# Shaping a minibinder for a Paeniclostridium rpiR-type protein

The target is an HTH (helix-turn-helix) rpiR-type domain-containing protein from Paeniclostridium, and the sequence used may be just one domain of it.

Target sequence: MEVDLITQIKSAYSSLTKSEQKVATYTIENMKHIAYVSVTDVAKKCGVGEATIFRFAKKIGYSGYYEFKKDIIEIIENKSENNKREAKNKTYESIQTMLEHTIALHDDETLLNVAKVIKMQIIYTYLDLGYRIYQLKLPR

The binder starts as an 83-residue design with three helices.

Starting binder: SPEEAKFKKTMGEAVEGMLDVLAFYRAQLQAQGFSPEETQAKVRAKARVLAKQEGKEAAEELGQPEMADDLTQQLEDMMDAVL

This is the structural model for those sequences.
């Protein structure tokens, strides 16, 4: 429900970065665009990176971007029950959304968790070295 | 140190976000029928775009916007190593 989404955003707001707060504002004001526009185009409209949108969705309580988008679509469709739309456009958008959701599920977090653990070990090595390089390059 | 912890948290979250986007993007390419070689090439190209976005955001989050290009390069190097 829309009230539940707004409550989730408000509860997490203090943990959001400034860029993630832009996504929060955009979500509240432009739910229809999030429901029916690609994440790439949403990122452009918000003036943020795509990863920012994914992090936002996780911080407000979703397991990933597609569950977040799915809830927004449900909110919009519940509102539309009082103001019917052309079935043709809704069917096309629903098919595209279902395909994107199926893709996200086939990118199963369980299968990727083992791969992510291995990759994160490599990344932790880079983070240690990266901090030392960062310190050396900081302005005085 | 607090500064080291903030750096690692910021960059770690950047990398995790990039990996999540790339996994989503890879799945879309596979569903469209791209070959494994084409998919990997497109994923690597996307990673460079994401690294620029995330390097800028990480630099701003750390209060060092002038470091954006250096942090972008670090993110690109990490992606080259794990992709």
């Amino acid at each position: 429900m829309e009230v539940d989404l707004i409550t989730q955003i408000k509860s997490a707001y203090s943990s959001l970065t400034k860029s993630e707060q832009k996504v929060a504002t955009y979500t509240i004001e432009n739910m229809k665009h999030i429901a029916y526009v690609s994440v790439t185009d949403v990122a452009k409209k918000c003036g943020v990176g795509e990863a920012t949108i994914f992090r936002f969705a996780k911080k407000i309580g979703y397991s990933g971007y597609y569950e977040f988008k799915k809830d927004i679509i449900e909110i919009i469709e519940n509102k539309s029950e009082n103001n019917k739309r052309e079935a043709k456009n809704k069917t096309y958008e629903s098919i595209q959304t279902m395909l994107e959701h199926t893709i996200a599920l086939h990118d199963d977090e369980t299968l990727l968790n083992v791969a992510k653990v291995i990759k994160m070990q490599i990344i932790y090595t880079y983070l240690d070295l990266g901090y030392r390089i960062y310190q050396l390059k900081l302005p005085r | 140190s607090p500064e080291e912890a903030k750096f690692k948290k910021t960059m770690g979250e950047a990398v995790e976000g990039m990996l999540d986007v790339l996994a989503f993007y890879r799945a879309q390419l596979q569903a469209q029928g791209f070959s494994p070689e084409e998919t990997q090439a497109k994923v690597r190209a996307k990673a460079r775009v994401l690294a620029k976005q995330e390097g800028k955001e990480a630099a701003e989050e750390l209060g060092q916007p002038e470091m954006a290009d250096d942090l972008t390069q670090q993110l690109e190097d990490m992606m080259d190593a794990v992709l």

The site on the target is mostly helical. One region runs from G49 to K58, with Y65 and Y66 nearby. Another stretches from K119 to L138, mixing nonpolar and aromatic side chains with charged ones.

Nothing here comes from a binding measurement; every structure and effect is predicted. Each round tests a replacement in the binder against the incumbent, the best design up to that point.

## Round 1: V15H

Binder V15, in helix 1, rests against target I123. Is histidine here predicted to weaken or strengthen the binder's grip?

Prediction: Neither; the modelled grip is essentially unchanged, and the starting design remains the incumbent. H15 still meets I123. Binder M78 also reaches that residue, while binder V82 leaves target I122. The position appears to tolerate a larger, more polar side chain without profiting from it.

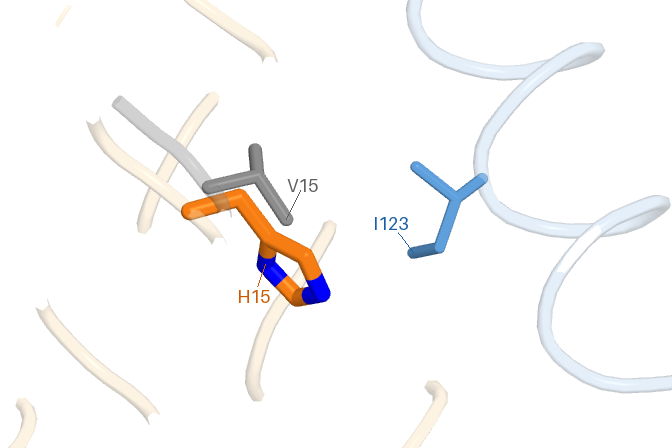
V15H beside target I123, with the old side chain gray, the new one orange and target residues blue. Dashes in these pictures mark polar contacts in a single prediction; some don't hold up in repeat predictions, and the text doesn't count them.

## Round 2: E61F

Binder E61, in helix 2, touches T17 in a target loop. True or false: E61F is expected to boost affinity.

Prediction: False; computed affinity stays level, and the incumbent stands. F61 touches the same threonine and finds no new partner. A small polar residue probably offers an aromatic ring little surface to bury.

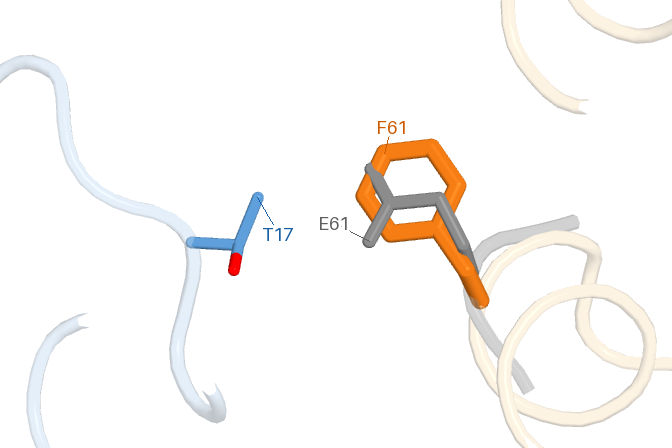
E61F beside target T17.

## Round 3: V15F

Phenylalanine now replaces binder V15, the helix 1 neighbor of target I123. True or false: with V15F, the binder is predicted to bind less well than the incumbent.

Prediction: False; it should bind about as well, so V15 stays. F15 keeps the I123 contact, and binder M78 and V82 shift as they did with histidine. Extra bulk seems to add nothing here, whether polar or nonpolar.

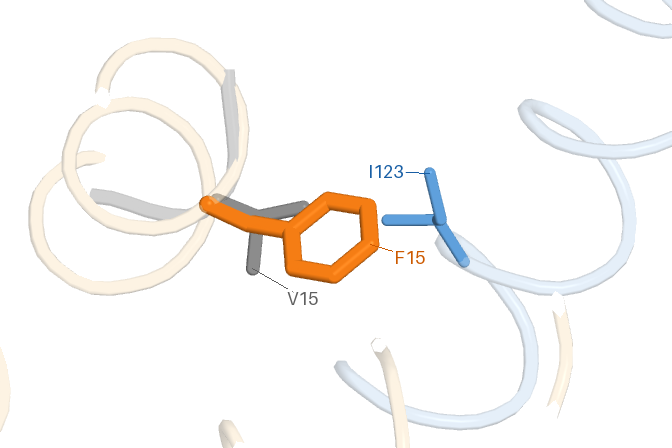
V15F beside target I123.

## Round 4: V15A

This replacement trims binder V15, which lies against target I123, to a single methyl group. Does V15A impair predicted binding?

Prediction: No, it improves predicted binding and becomes the incumbent. A15 still reaches I123. Binder E16 gains a salt bridge to target K116 and binder L19 meets target K119, though binder M78 loses target L127. Alanine is small and favors helices, so it may let this part of helix 1 settle closer to the target.

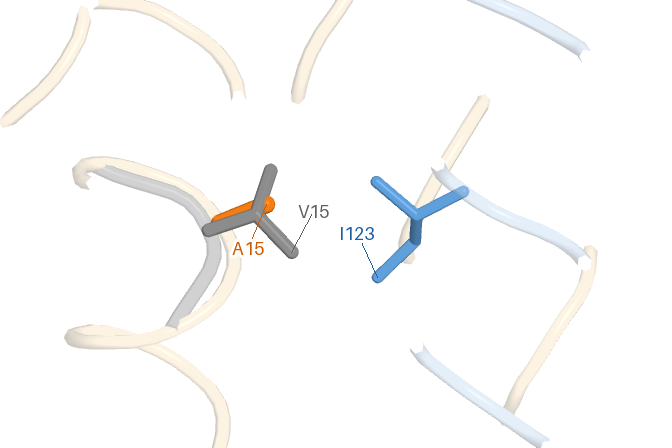
V15A beside target I123.

## Round 5: L62Y

Binder L62, in helix 2, leans on target Y134. Should L62Y be considered a predicted downgrade from the incumbent?

Prediction: Yes, a downgrade, and it is discarded. Y62 still meets Y134, and binder D70 gains contact with target K137. However, binder M67 loses target L138 and binder V82 loses target I123. The larger, stiffer tyrosine may nudge helix 3 out of place.

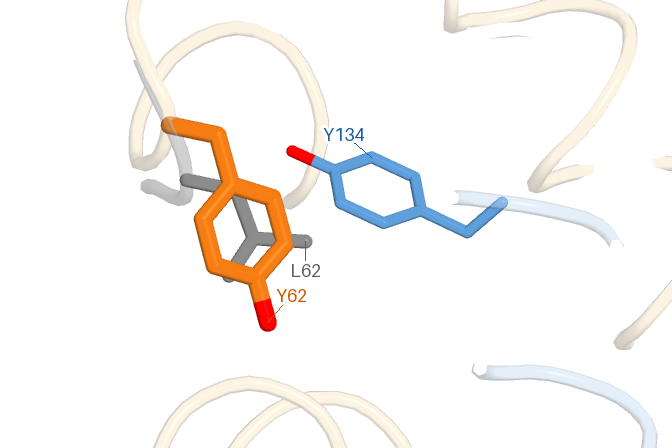
L62Y beside target Y134.

## Round 6: M18H

Binder M18, in helix 1, only grazes target A51. Can I order M18H without expecting to lose binding?

Prediction: No, modelled binding drops sharply, so M18 stays. H18 is just as marginal a contact, but binder L50 and Q53 lose their hold on target E50, and the backbone hydrogen bond between binder E13 and target R55 disappears. Direct contact cannot explain the drop. Methionine may instead support the packing that positions the binder's helices.

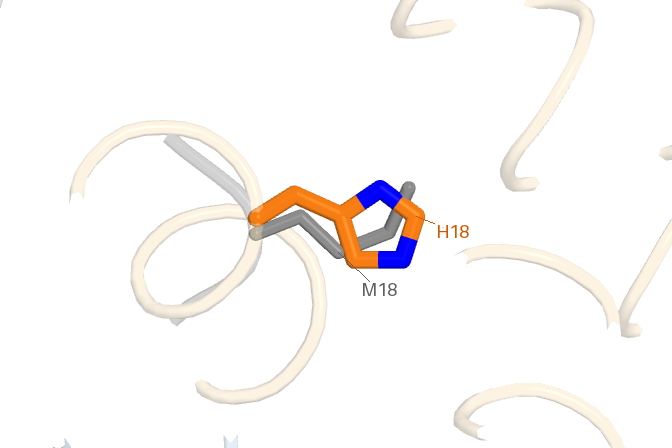
M18H, with no target residue near enough to be drawn.

## Round 7: A15T

The incumbent's A15 sits against target I123. Is threonine here predicted to weaken or strengthen the grip?

Prediction: It weakens the modelled grip, and alanine is retained. T15 touches I123, but binder E16 loses its salt bridge to target K116 and its contact with target M120. Threonine branches near the backbone, much like valine, and may undo the close fit that alanine allows.

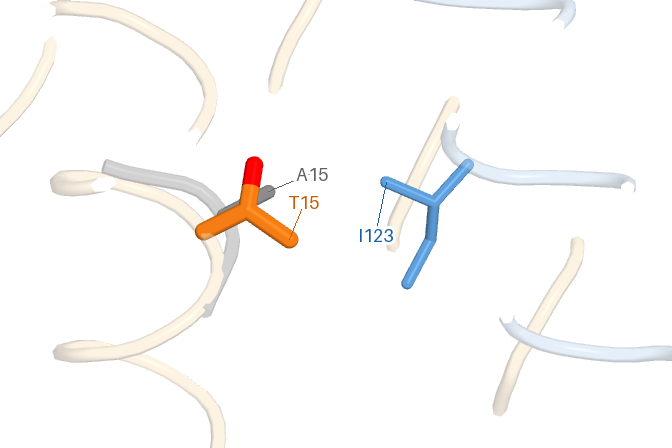
A15T beside target I123.

## Round 8: M11F

Binder M11, in helix 1, makes only glancing contact with target L127. True or false: M11F is expected to raise affinity.

Prediction: False; computed affinity goes down, and M11 is kept. F11 does settle against L127, and binder F24 and D70 gain contacts. Yet binder E61 loses target T17 and binder Q64 loses target Y134. A rigid ring may improve local contact at the expense of the wider fit.

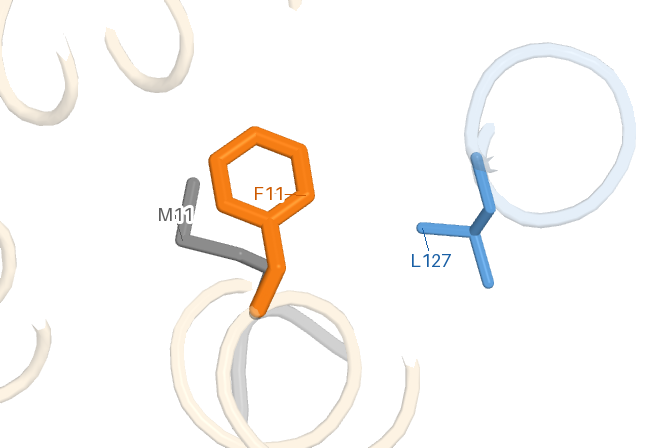
M11F beside target L127.

## Round 9: D77S

In the incumbent, D77 in helix 3 just brushes target Y126. True or false: with D77S, the binder is predicted to bind less well.

Prediction: False; it should bind about as well, and the incumbent is unchanged. S77 is similarly peripheral, and no other contact changes. The negative charge apparently contributes little here.

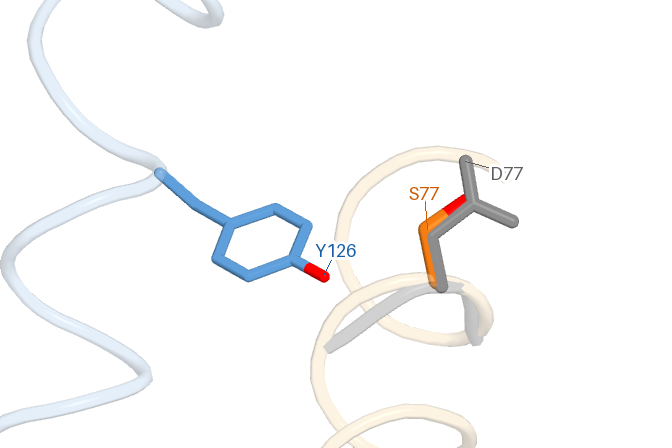
D77S beside target Y126.

## Round 10: E57L

Binder E57, in helix 2, touches target V48, hydrogen-bonds to target T52 and the G49 backbone, and forms a salt bridge with target R55. Does E57L impair predicted binding?

Prediction: No, it improves predicted binding, and the incumbent now carries V15A/E57L. L57 only skims target S19, T52 and R55, and binder E61 loses target T17, so the contacts do not explain the gain. Possibly the glutamate's bonds did not repay the cost of pulling its charge out of water.

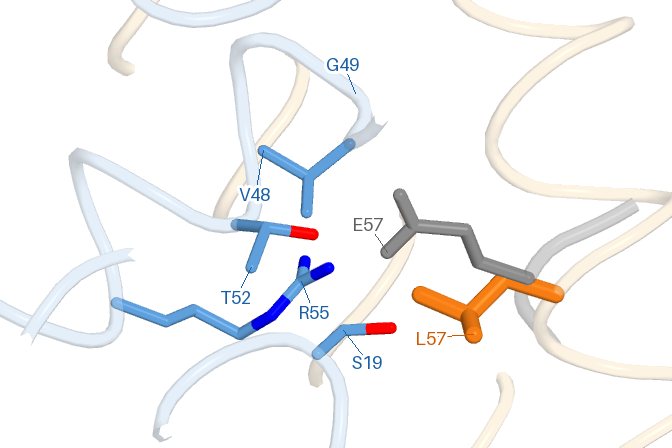
E57L among target S19, V48, G49, T52 and R55.

## Round 11: F24P

Binder F24, in helix 1, nestles among target F54, Y65, Y66 and E100. Should F24P be considered a predicted downgrade?

Prediction: Yes, a downgrade, and F24 stays. P24 keeps F54 and Y66 but loses Y65 and E100, and the binder's E13 backbone bond to target R55 goes too. New contacts from binder L19 and Q28 do not compensate. Proline probably fills this aromatic patch less well, and it also tends to distort helices.

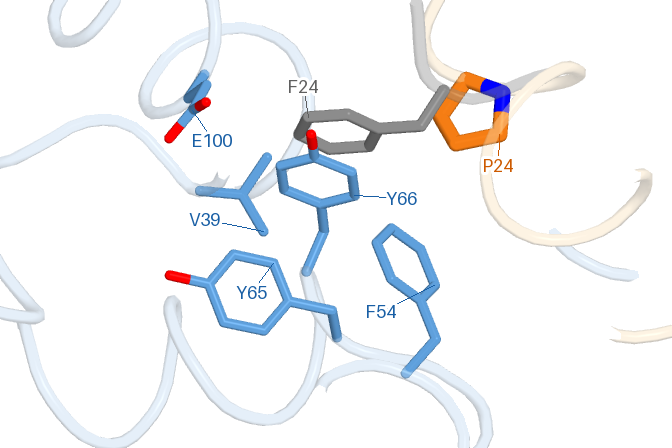
F24P among target V39, F54, Y65, Y66 and E100.

## Round 12: E54D

Binder E54, in helix 2, lies against target A51 and forms a salt bridge with target R55. Can I order E54D without expecting to lose binding?

Prediction: No, modelled binding falls steeply, and the replacement is dropped. D54 hardly reaches either partner, while binder Q53 loses its hydrogen bond to the target's E50 backbone. Aspartate has the same charge but is one methylene shorter, so reach appears to be critical.

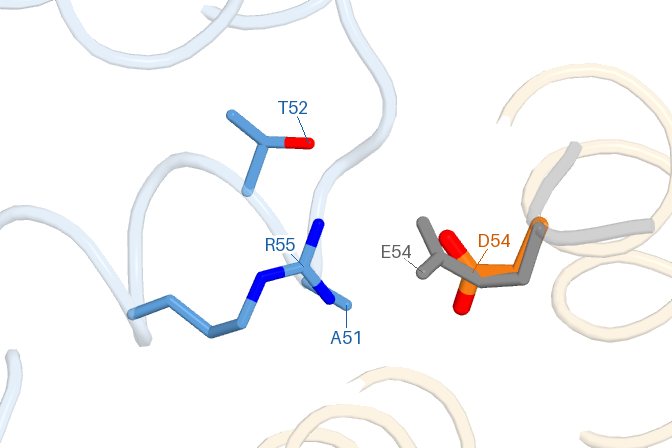
E54D beside target A51, T52 and R55.

## Round 13: L19F

Binder L19, in helix 1, fits against target K119, M120 and I123. Is L19F predicted to weaken or strengthen the grip?

Prediction: It greatly weakens the modelled grip, so leucine remains. F19 touches target K116 and K119, giving up M120 and I123. The hydrogen bonds from binder E13 and Q53 also vanish. This nonpolar patch seems to suit leucine's shape, and a flat ring is a poor substitute.

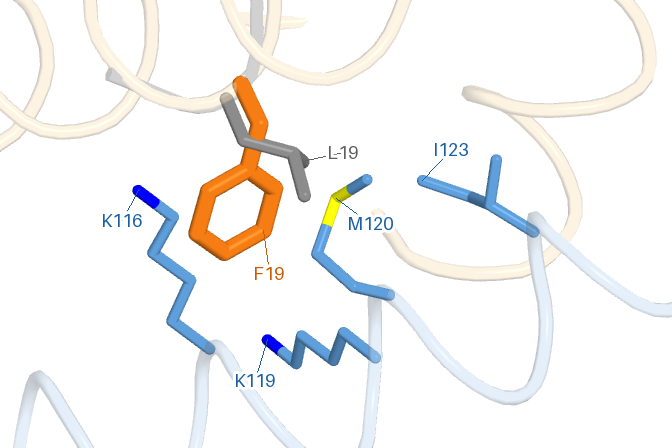
L19F among target K116, K119, M120 and I123.

## Round 14: V21F

Binder V21, in helix 1, is tucked against target E50, A51 and F54. True or false: V21F is expected to boost affinity.

Prediction: False; computed affinity goes far down, and V21 is kept. F21 reaches target V39 and retains E50 and F54, but leaves A51. Binder E13 trades its backbone bond to target R55 for a salt bridge with target K59, and binder Q53 loses its hydrogen bond. The ring is probably too large for the space and displaces the binder.

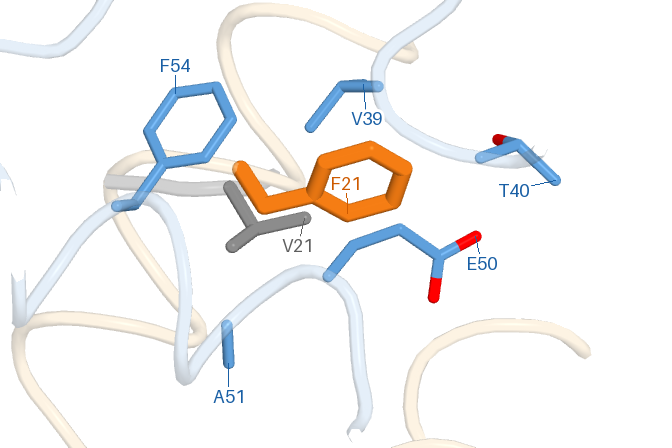
V21F among target V39, T40, E50, A51 and F54.

## Round 15: D20L

Binder D20, in helix 1, forms salt bridges with target K58 and K116. True or false: with D20L, the binder is predicted to bind less well than the incumbent.

Prediction: True, it should bind far less well, and D20 stays. L20 touches target F54 and K116 but cannot pair with either lysine's charge. Binder Q53 again loses its hydrogen bond. A spot flanked by positive charges evidently favors an acid.

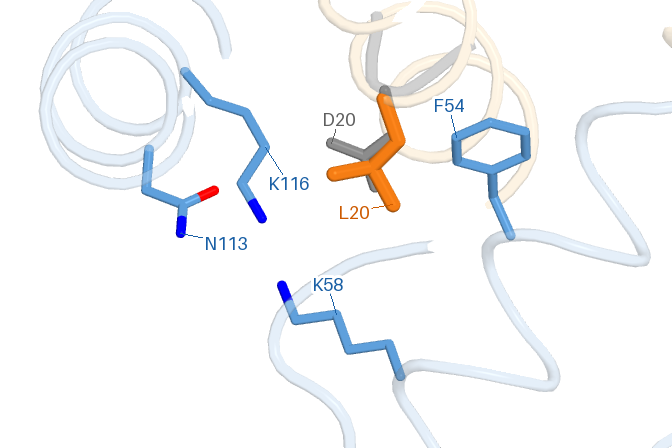
D20L among target F54, K58, N113 and K116.

## Round 16: F24L

Leucine now replaces binder F24, which contacts target F54, Y65, Y66 and E100. Does F24L impair predicted binding?

Prediction: Yes, predicted binding is severely impaired, and the incumbent holds. L24 keeps Y66 and E100 but loses F54 and Y65. Binder Q28 and Q32 find new partners, while binder Q53 loses its hydrogen bond. Together with the proline result, this suggests that the patch needs a broad aromatic ring.

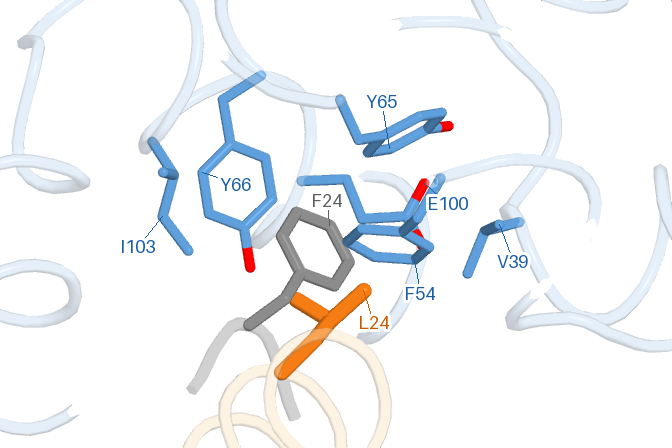
F24L among target V39, F54, Y65, Y66, E100 and I103.

## Round 17: L19D

This replacement puts an acid at binder L19, which contacts target K119, M120 and I123. Should L19D be considered a predicted downgrade?

Prediction: Yes, a downgrade, so L19 stays. D19 forms a salt bridge with K119 but, like phenylalanine, loses M120 and I123. The new charge pair apparently cannot make up for the lost nonpolar packing.

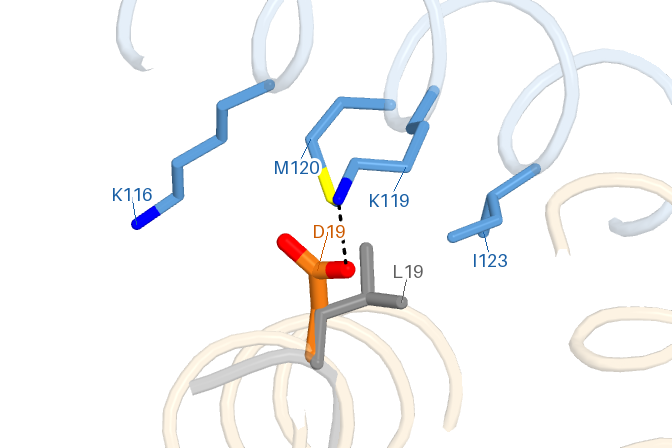
L19D among target K116, K119, M120 and I123.

## The best design

The final incumbent carries V15A/E57L. It is predicted to bind far better than the starting design, and its interface is modelled with confidence.

Final binder: SPEEAKFKKTMGEAAEGMLDVLAFYRAQLQAQGFSPEETQAKVRAKARVLAKQEGKLAAEELGQPEMADDLTQQLEDMMDAVL

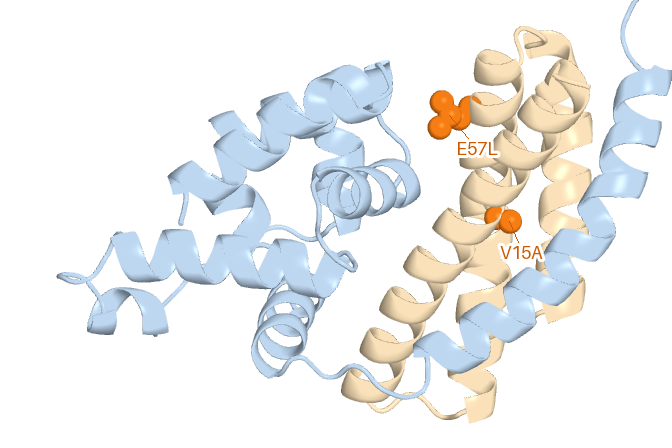
The whole final complex, with the target pale blue, the binder pale orange and the changed side chains at binder positions 15 and 57 as orange spheres.

## What this target wants

The predictions favor a closely fitted helix 1. It needs a small alanine at binder position 15, leucine at 19 against target M120 and I123, and a compact valine at 21 beside target A51. An acid at 20 pairs with target K58 and K116, and an aromatic ring at 24 meets target F54, Y65 and Y66. Methionine is preferred to the rings tried at 11 and 18, despite its slight contact.

In helix 2, the predictions favor glutamate at 54, long enough to reach target R55, and leucine at both 57 and 62. Binder positions 61 and 77 tolerate the replacements tried. The hydrogen bond from binder Q53 to the target's E50 backbone disappears in every large predicted loss, so it may signal a well-seated binder.

The changes to avoid are added bulk at binder positions 19, 21 and 62, a shorter acid at 54, and loss of the charge at 20 or the aromatic ring at 24. A new contact or salt bridge is not enough by itself to improve predicted binding.